Mutations in a nanobody designed against the AbiEii toxin

The starting design was a 116-residue nanobody (VHH), modelled against the nucleotidyl transferase AbiEii, the toxin of a bacterial type IV toxin–antitoxin system. Every structure and binding outcome described here was computed, and none was measured. Residues are numbered sequentially along each chain, without an antibody numbering scheme.

Target sequence: MHNTIDARIVFGFRGETHSPTATIDLDQLMESGDESPDLHRLLARLNQIDTYSYLYEVMEATPIEFSTPRGLAIECLSDGHFDLQKFIQLWQQQPEFAALHKIAKEHLAIDDLAQHPNIHAALRAAFDAGKQAND

Starting nanobody sequence: EVQLVESGGGLVQAGGSLRLSCAASGSISSKYTAGWYRQAPGKQRVVVASIFPNGNLDYSNSVKGRFTISRDNAKNTVYLQMNSLKPEDTAVYYCWLRQFGEEHYWGQGTQVTVSS

The nanobody lay across a target helix bearing Tyr54, Glu57, Val58, Glu60 and Ala61. Its CDR2 met target Tyr54 and Val58 and reached the nearby Phe13 and Arg14, while its CDR3 faced target Tyr52, Glu57, Glu60 and Ala61. From the framework, binder Tyr37, Gln44, Arg45, Val47 and Trp106 covered target Val58, Ala61 and Pro63, and binder Asn61 hydrogen-bonded to the backbone of target Gly15. All mutations were in the nanobody. Each variant was built on and compared with the incumbent, the best design up to that point, which was initially the starting design.

Predicted affinity for the T33G/S50G variant fell sharply. Binder Thr33 in CDR1 had only grazed target Glu57, and binder Ser50 in CDR2 had only grazed target Val58, yet with glycine at both sites no reliable complex emerged. Such faint contacts hardly explain the loss. Removing these side chains may have loosened the nanobody's own structure, but the two mutations could not be judged separately.

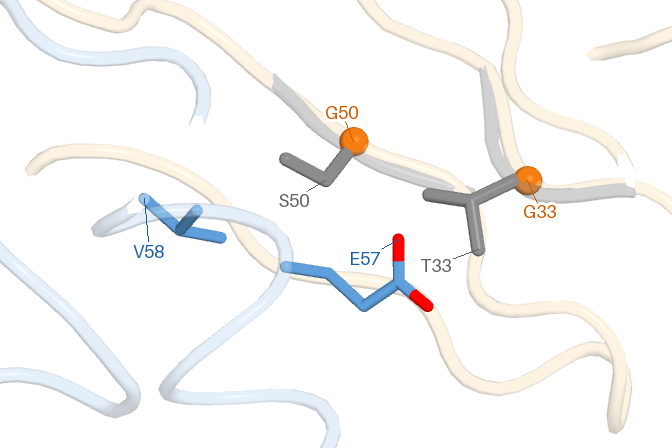
T33G/S50G laid onto the earlier design's pose near target Glu57 and Val58, with old side chains in gray, new ones in orange and target residues in blue. In every panel, a dashed line is a polar contact in that particular model; the text follows the consensus of the predictions, so the two can differ.

With D58E in place, predicted binding was much weaker than for the incumbent. Binder Asp58 in CDR2 had rested against target Phe13 and Arg14 and hydrogen-bonded to the Arg14 backbone, and glutamate did the same. The differences lay elsewhere: binder Tyr37 lost its hydrogen bond to the target Val58 backbone and its contact with target Ala61, and binder Asn61 lost its bond to target Gly15. Binder Val47 gained a contact with target Ala61. The extra methylene may have preserved the local interactions only by shifting the framework.

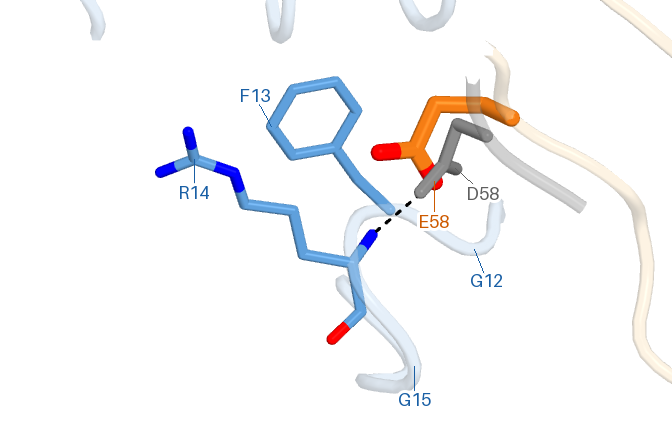
D58E beside target Gly12, Phe13, Arg14 and Gly15.

On this binder, P53L was predicted to give a far looser hold on the target. Pro53 in CDR2 had lain against target Tyr54, whereas the leucine variant could not be placed with confidence. Proline both restrains a loop and offers a compact surface to an aromatic ring, and the longer, more flexible leucine probably gave up one or both advantages.

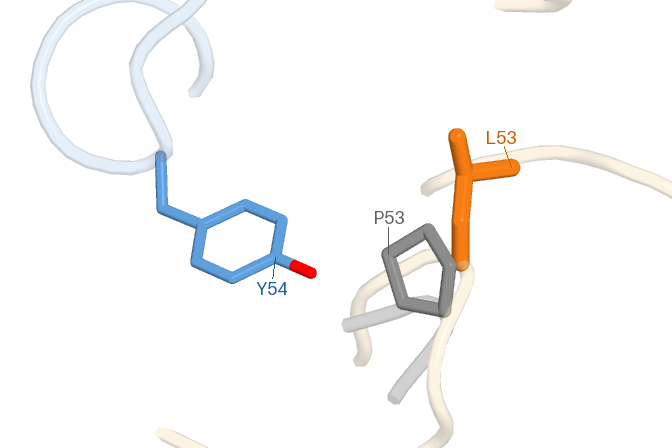
P53L beside target Tyr54.

For the R98W variant, expected affinity dropped steeply relative to the incumbent. Binder Arg98 in CDR3 had lain along target Glu57 and formed salt bridges with Glu57 and Glu60, although it also came close to the like charge of target Arg41. With tryptophan, the binding mode became uncertain. A bulky, largely hydrophobic ring was presumably a poor partner for this acidic patch.

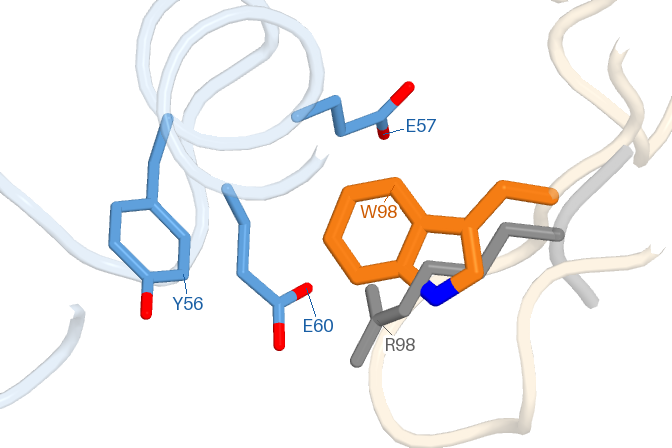
R98W with target Tyr56, Glu57 and Glu60.

Modelling suggested that R98I greatly loosened binding. Isoleucine could neither form the salt bridges of binder Arg98 nor hydrogen-bond to target Glu57 and Glu60, and no dependable pose was found. Since it is much smaller than tryptophan, bulk alone seemed an unlikely explanation for both results, which pointed to a need for a polar side chain.

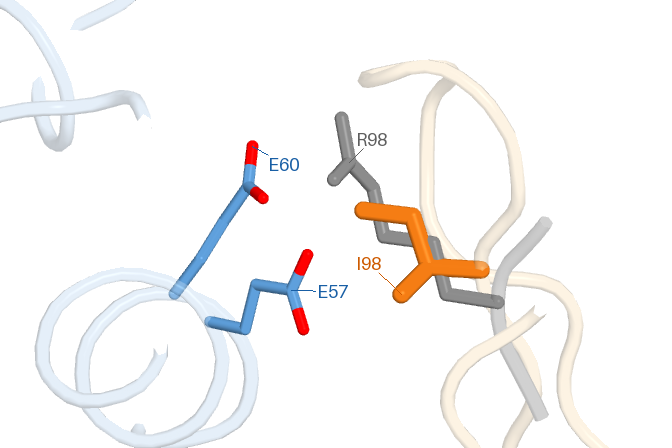
R98I facing target Glu57 and Glu60.

F52V appeared highly detrimental to predicted binding. Binder Phe52 in CDR2 had nestled among target Phe13, Tyr54 and Val58, a hydrophobic cluster that joins a strand to the helix. The valine variant had no well-defined position on the target, perhaps because its short side chain could not span that cluster.

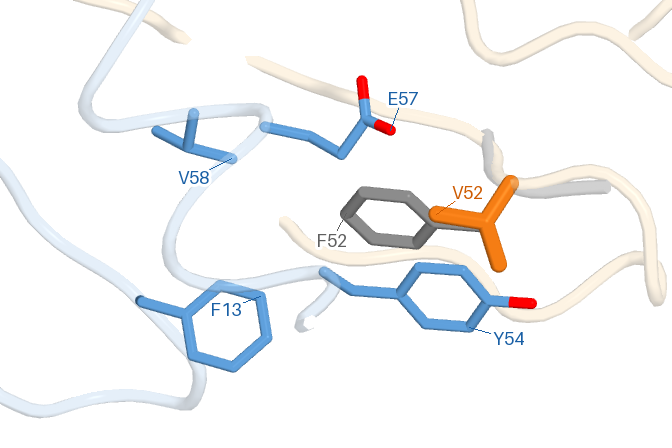
F52V laid onto the earlier design's pose, with target Phe13, Tyr54, Glu57 and Val58.

Predicted affinity for the D58M variant went down by a wide margin. Methionine lacks the carboxylate of binder Asp58, which had sat by target Phe13 and Arg14 and bonded to the Arg14 backbone, and the complex was no longer convincingly modelled. Together with D58E, this suggested that the site called for a side chain both short and polar.

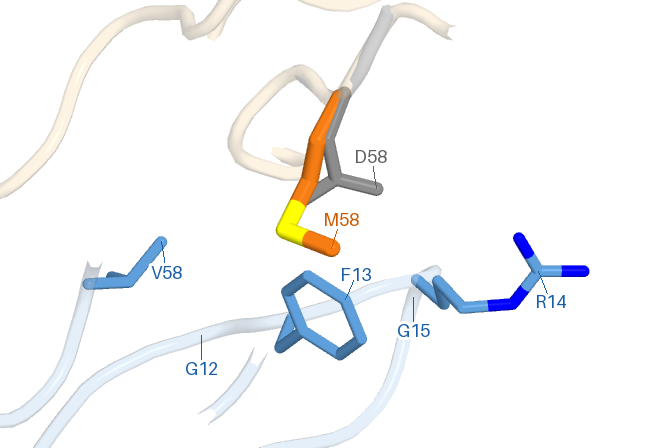
D58M laid onto the earlier design's pose, with target Gly12, Phe13, Arg14, Gly15 and Val58.

With F52I in place, computed binding was far weaker than for the incumbent. Isoleucine is slightly larger than valine, but it too left the nanobody without a trustworthy pose. Its branched side chain probably could not reproduce the flat surface that binder Phe52 presented to target Phe13, Tyr54 and Val58.

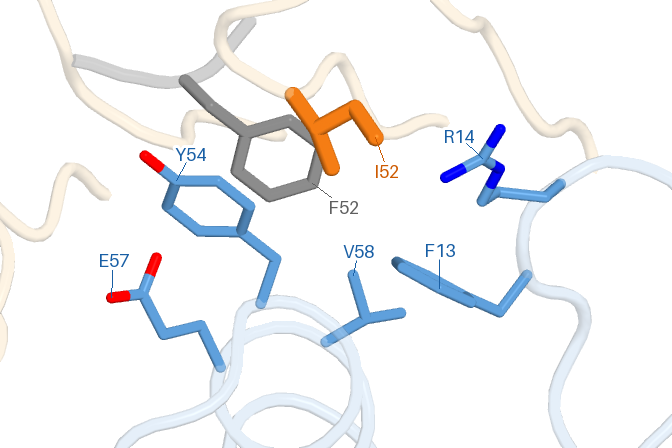
F52I among target Phe13, Arg14, Tyr54, Glu57 and Val58.

The nanobody carrying W96V was predicted to bind much more loosely. Binder Trp96, at the base of CDR3, had covered target Glu57 and Ala61, and with valine the docking became unreliable. Alanine leaves a helix surface shallow and open to a broad ring, and valine may have been too short to reach it.

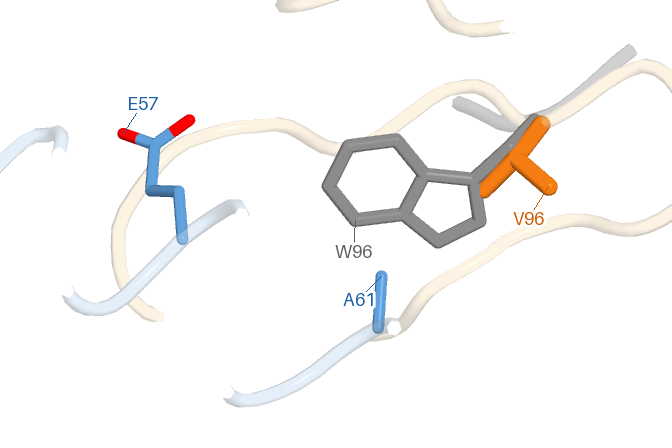
W96V opposite target Glu57 and Ala61.

For the W96H/R98H variant, predicted affinity rose relative to the incumbent. Binder His96 only brushed target Ala61 and lost the contact that tryptophan had made with Glu57. Binder His98 lay against target Glu57 and hydrogen-bonded to it, in place of the arginine's salt bridges. Binder Gln44 gained a contact with target Glu65, while binder Tyr37 lost its bond to the target Val58 backbone.

A mostly neutral histidine may have kept a polar partner for target Glu57 while easing repulsion from target Arg41. Removing the charge was evidently not enough, since tryptophan and isoleucine had also done that. The gain could not be assigned to either mutation alone, and both were carried forward in the new incumbent.

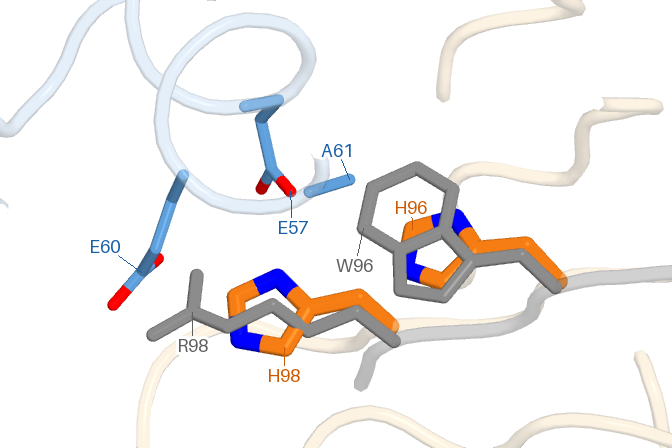
W96H/R98H with target Glu57, Glu60 and Ala61.

The calculations suggested that F52L loosened binding severely compared with the new incumbent. Leucine branches at the same carbon as phenylalanine, yet no credible complex was obtained. Hydrophobicity alone therefore seemed insufficient to replace the binder's ring against target Phe13, Tyr54 and Val58.

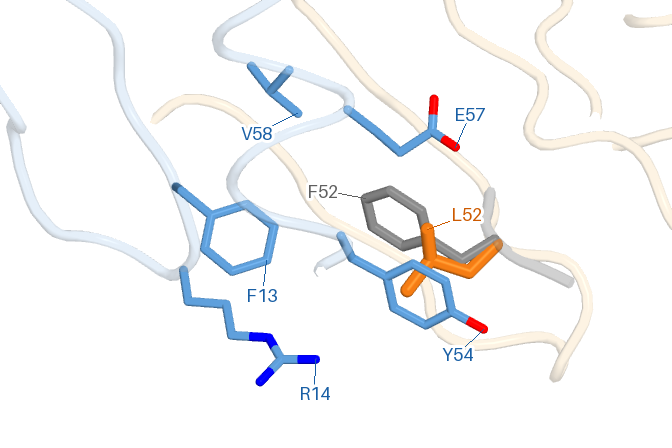
F52L laid onto the earlier design's pose, with target Phe13, Arg14, Tyr54, Glu57 and Val58.

F52I/P53V appeared very damaging to predicted binding. It replaced adjacent CDR2 residues that had both touched target Tyr54, and the pose was left undetermined. F52I alone had been similarly costly in the starting design, so the effect of valine at binder position 53 remained unknown, beyond its offering no rescue.

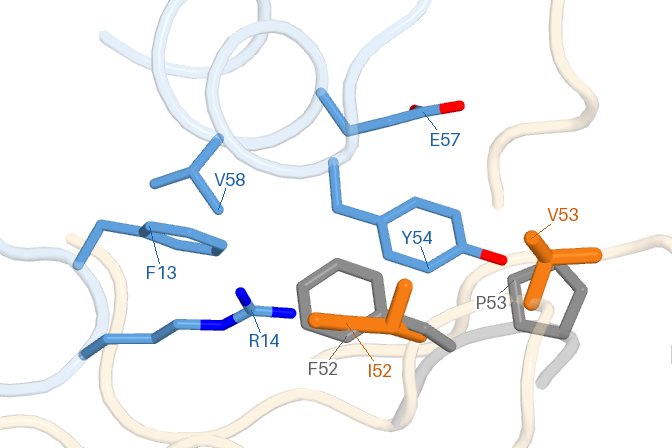
F52I/P53V laid onto the earlier design's pose, with target Phe13, Arg14, Tyr54, Glu57 and Val58.

Predicted affinity for the F52D variant declined markedly, and the model settled on no firm arrangement. Aspartate removed the ring of binder Phe52 and directed a charge toward hydrophobic target Phe13, Tyr54 and Val58. Burying a carboxylate there, close to the acidic target Glu57, would probably be costly.

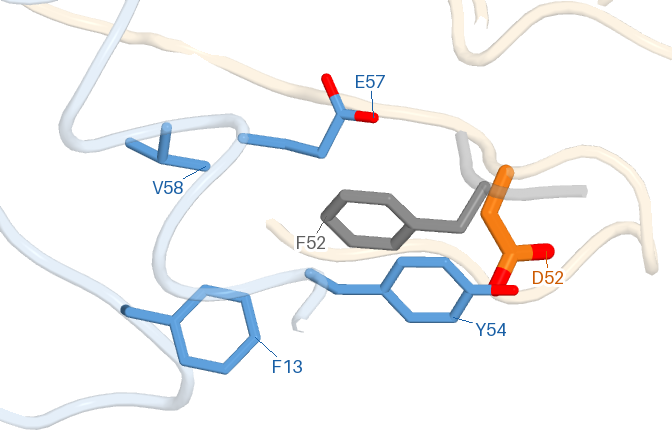
F52D laid onto the earlier design's pose, with target Phe13, Tyr54, Glu57 and Val58.

With F100R in place, predicted binding was stronger than for the incumbent. Binder Phe100 in CDR3 had leaned on Tyr52 in a target loop. Arginine kept that contact and added a hydrogen bond to the backbone of target Thr51. Its long side chain can lie along an aromatic ring while donating to a carbonyl, which plausibly explained the gain. F100R joined the two histidines in the incumbent.

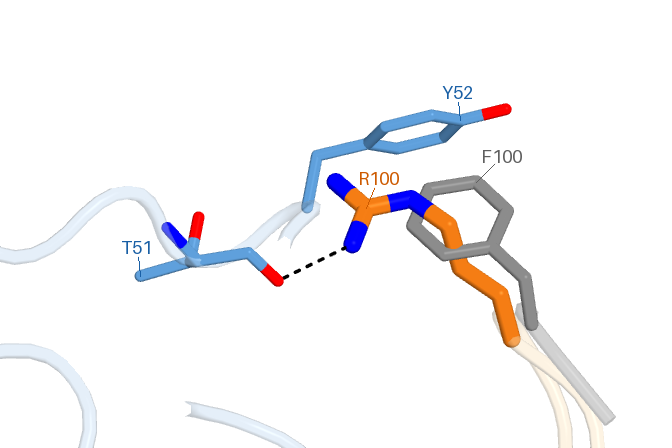
F100R beside target Thr51 and Tyr52.

Introducing S50R was predicted to weaken the hold on the target greatly. The small binder Ser50 had made only marginal contact with target Val58, and the arginine variant could not be docked with any assurance. There was probably too little room for a long, charged side chain beside this hydrophobic part of the helix.

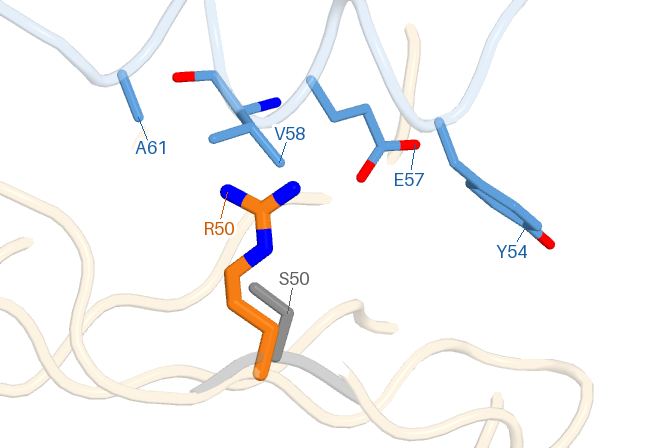
S50R near target Tyr54, Glu57, Val58 and Ala61.

For the H96W/R100F variant, expected affinity fell relative to the incumbent. These reversions left His98 as the only change from the start. Binder His96 had by then settled against target Ala61, and tryptophan extended the contact to Glu57. Binder Thr33 also met target Glu57, and binder Tyr37 regained its bond to the target Val58 backbone. Binder Phe100 still touched target Tyr52 but lost the hydrogen bond to Thr51.

The added contacts thus brought no net benefit. The decline agreed with the earlier gain from Arg100, although the share due to position 96 was not isolated.

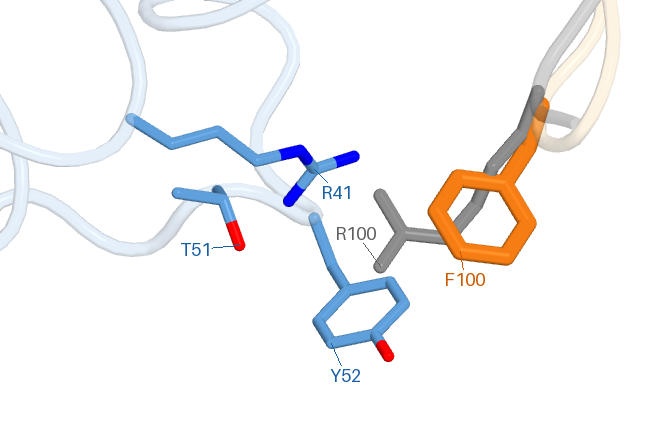
R100F with target Arg41, Thr51 and Tyr52.

Modelling suggested that F52Y/H104F loosened binding substantially, leaving no secure pose. Tyrosine added a hydroxyl where binder Phe52 had met target Phe13, Tyr54 and Val58. Phenylalanine replaced binder His104 in CDR3, which had lain against target Glu60 and hydrogen-bonded to it. A crowded hydroxyl, the loss of that polar partner, or both could have been responsible.

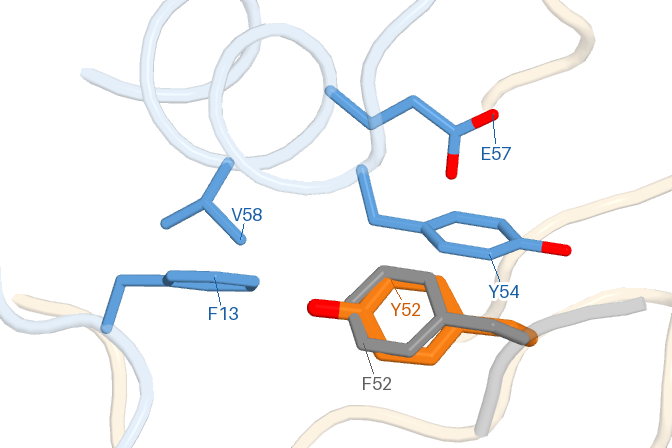
F52Y among target Phe13, Tyr54, Glu57 and Val58.

The best design overall was W96H/R98H/F100R. It had a confidently modelled interface and was predicted to bind far better than the starting design.

Final nanobody sequence: EVQLVESGGGLVQAGGSLRLSCAASGSISSKYTAGWYRQAPGKQRVVVASIFPNGNLDYSNSVKGRFTISRDNAKNTVYLQMNSLKPEDTAVYYCHLHQRGEEHYWGQGTQVTVSS

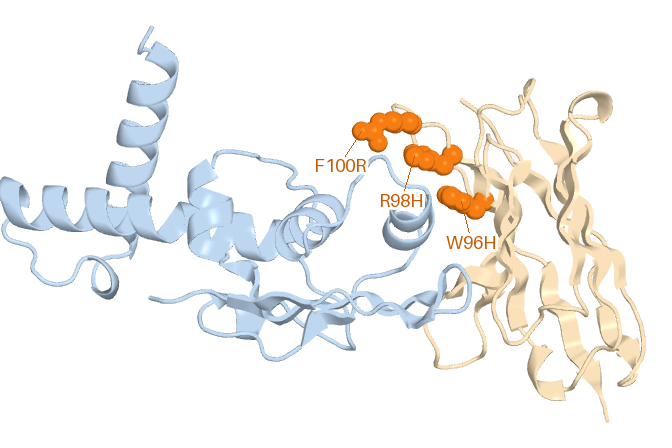
The whole final complex, with the target in pale blue, the binder in pale orange and the side chains that differ from the start as orange spheres.

The predictions favored a binder that met the target's hydrophobic cluster of Phe13, Tyr54 and Val58 with phenylalanine at position 52, supported by proline at 53 and a small residue such as serine at 50. Beside target Phe13 and Arg14, they favored the short aspartate at binder position 58. Binder Tyr37, Arg45, Val47 and Trp106 covered the region from target Val58 to Pro63, and binder Asn61 held the target Gly15 backbone, though none of these framework residues was varied.

In CDR3, the predictions favored a ring at position 96 over target Ala61 and a polar partner at 98 for target Glu57, with histidine at both in the best design. His104 paired with target Glu60 but was never tested alone. At binder position 100, arginine was preferred, touching target Tyr52 while bonding to the Thr51 backbone. The changes to avoid, by these predictions, were aliphatic or acidic residues at binder position 52, leucine at 53, longer side chains at 58, arginine at 50, valine at 96, hydrophobic residues at 98, and paired glycines at 33 and 50.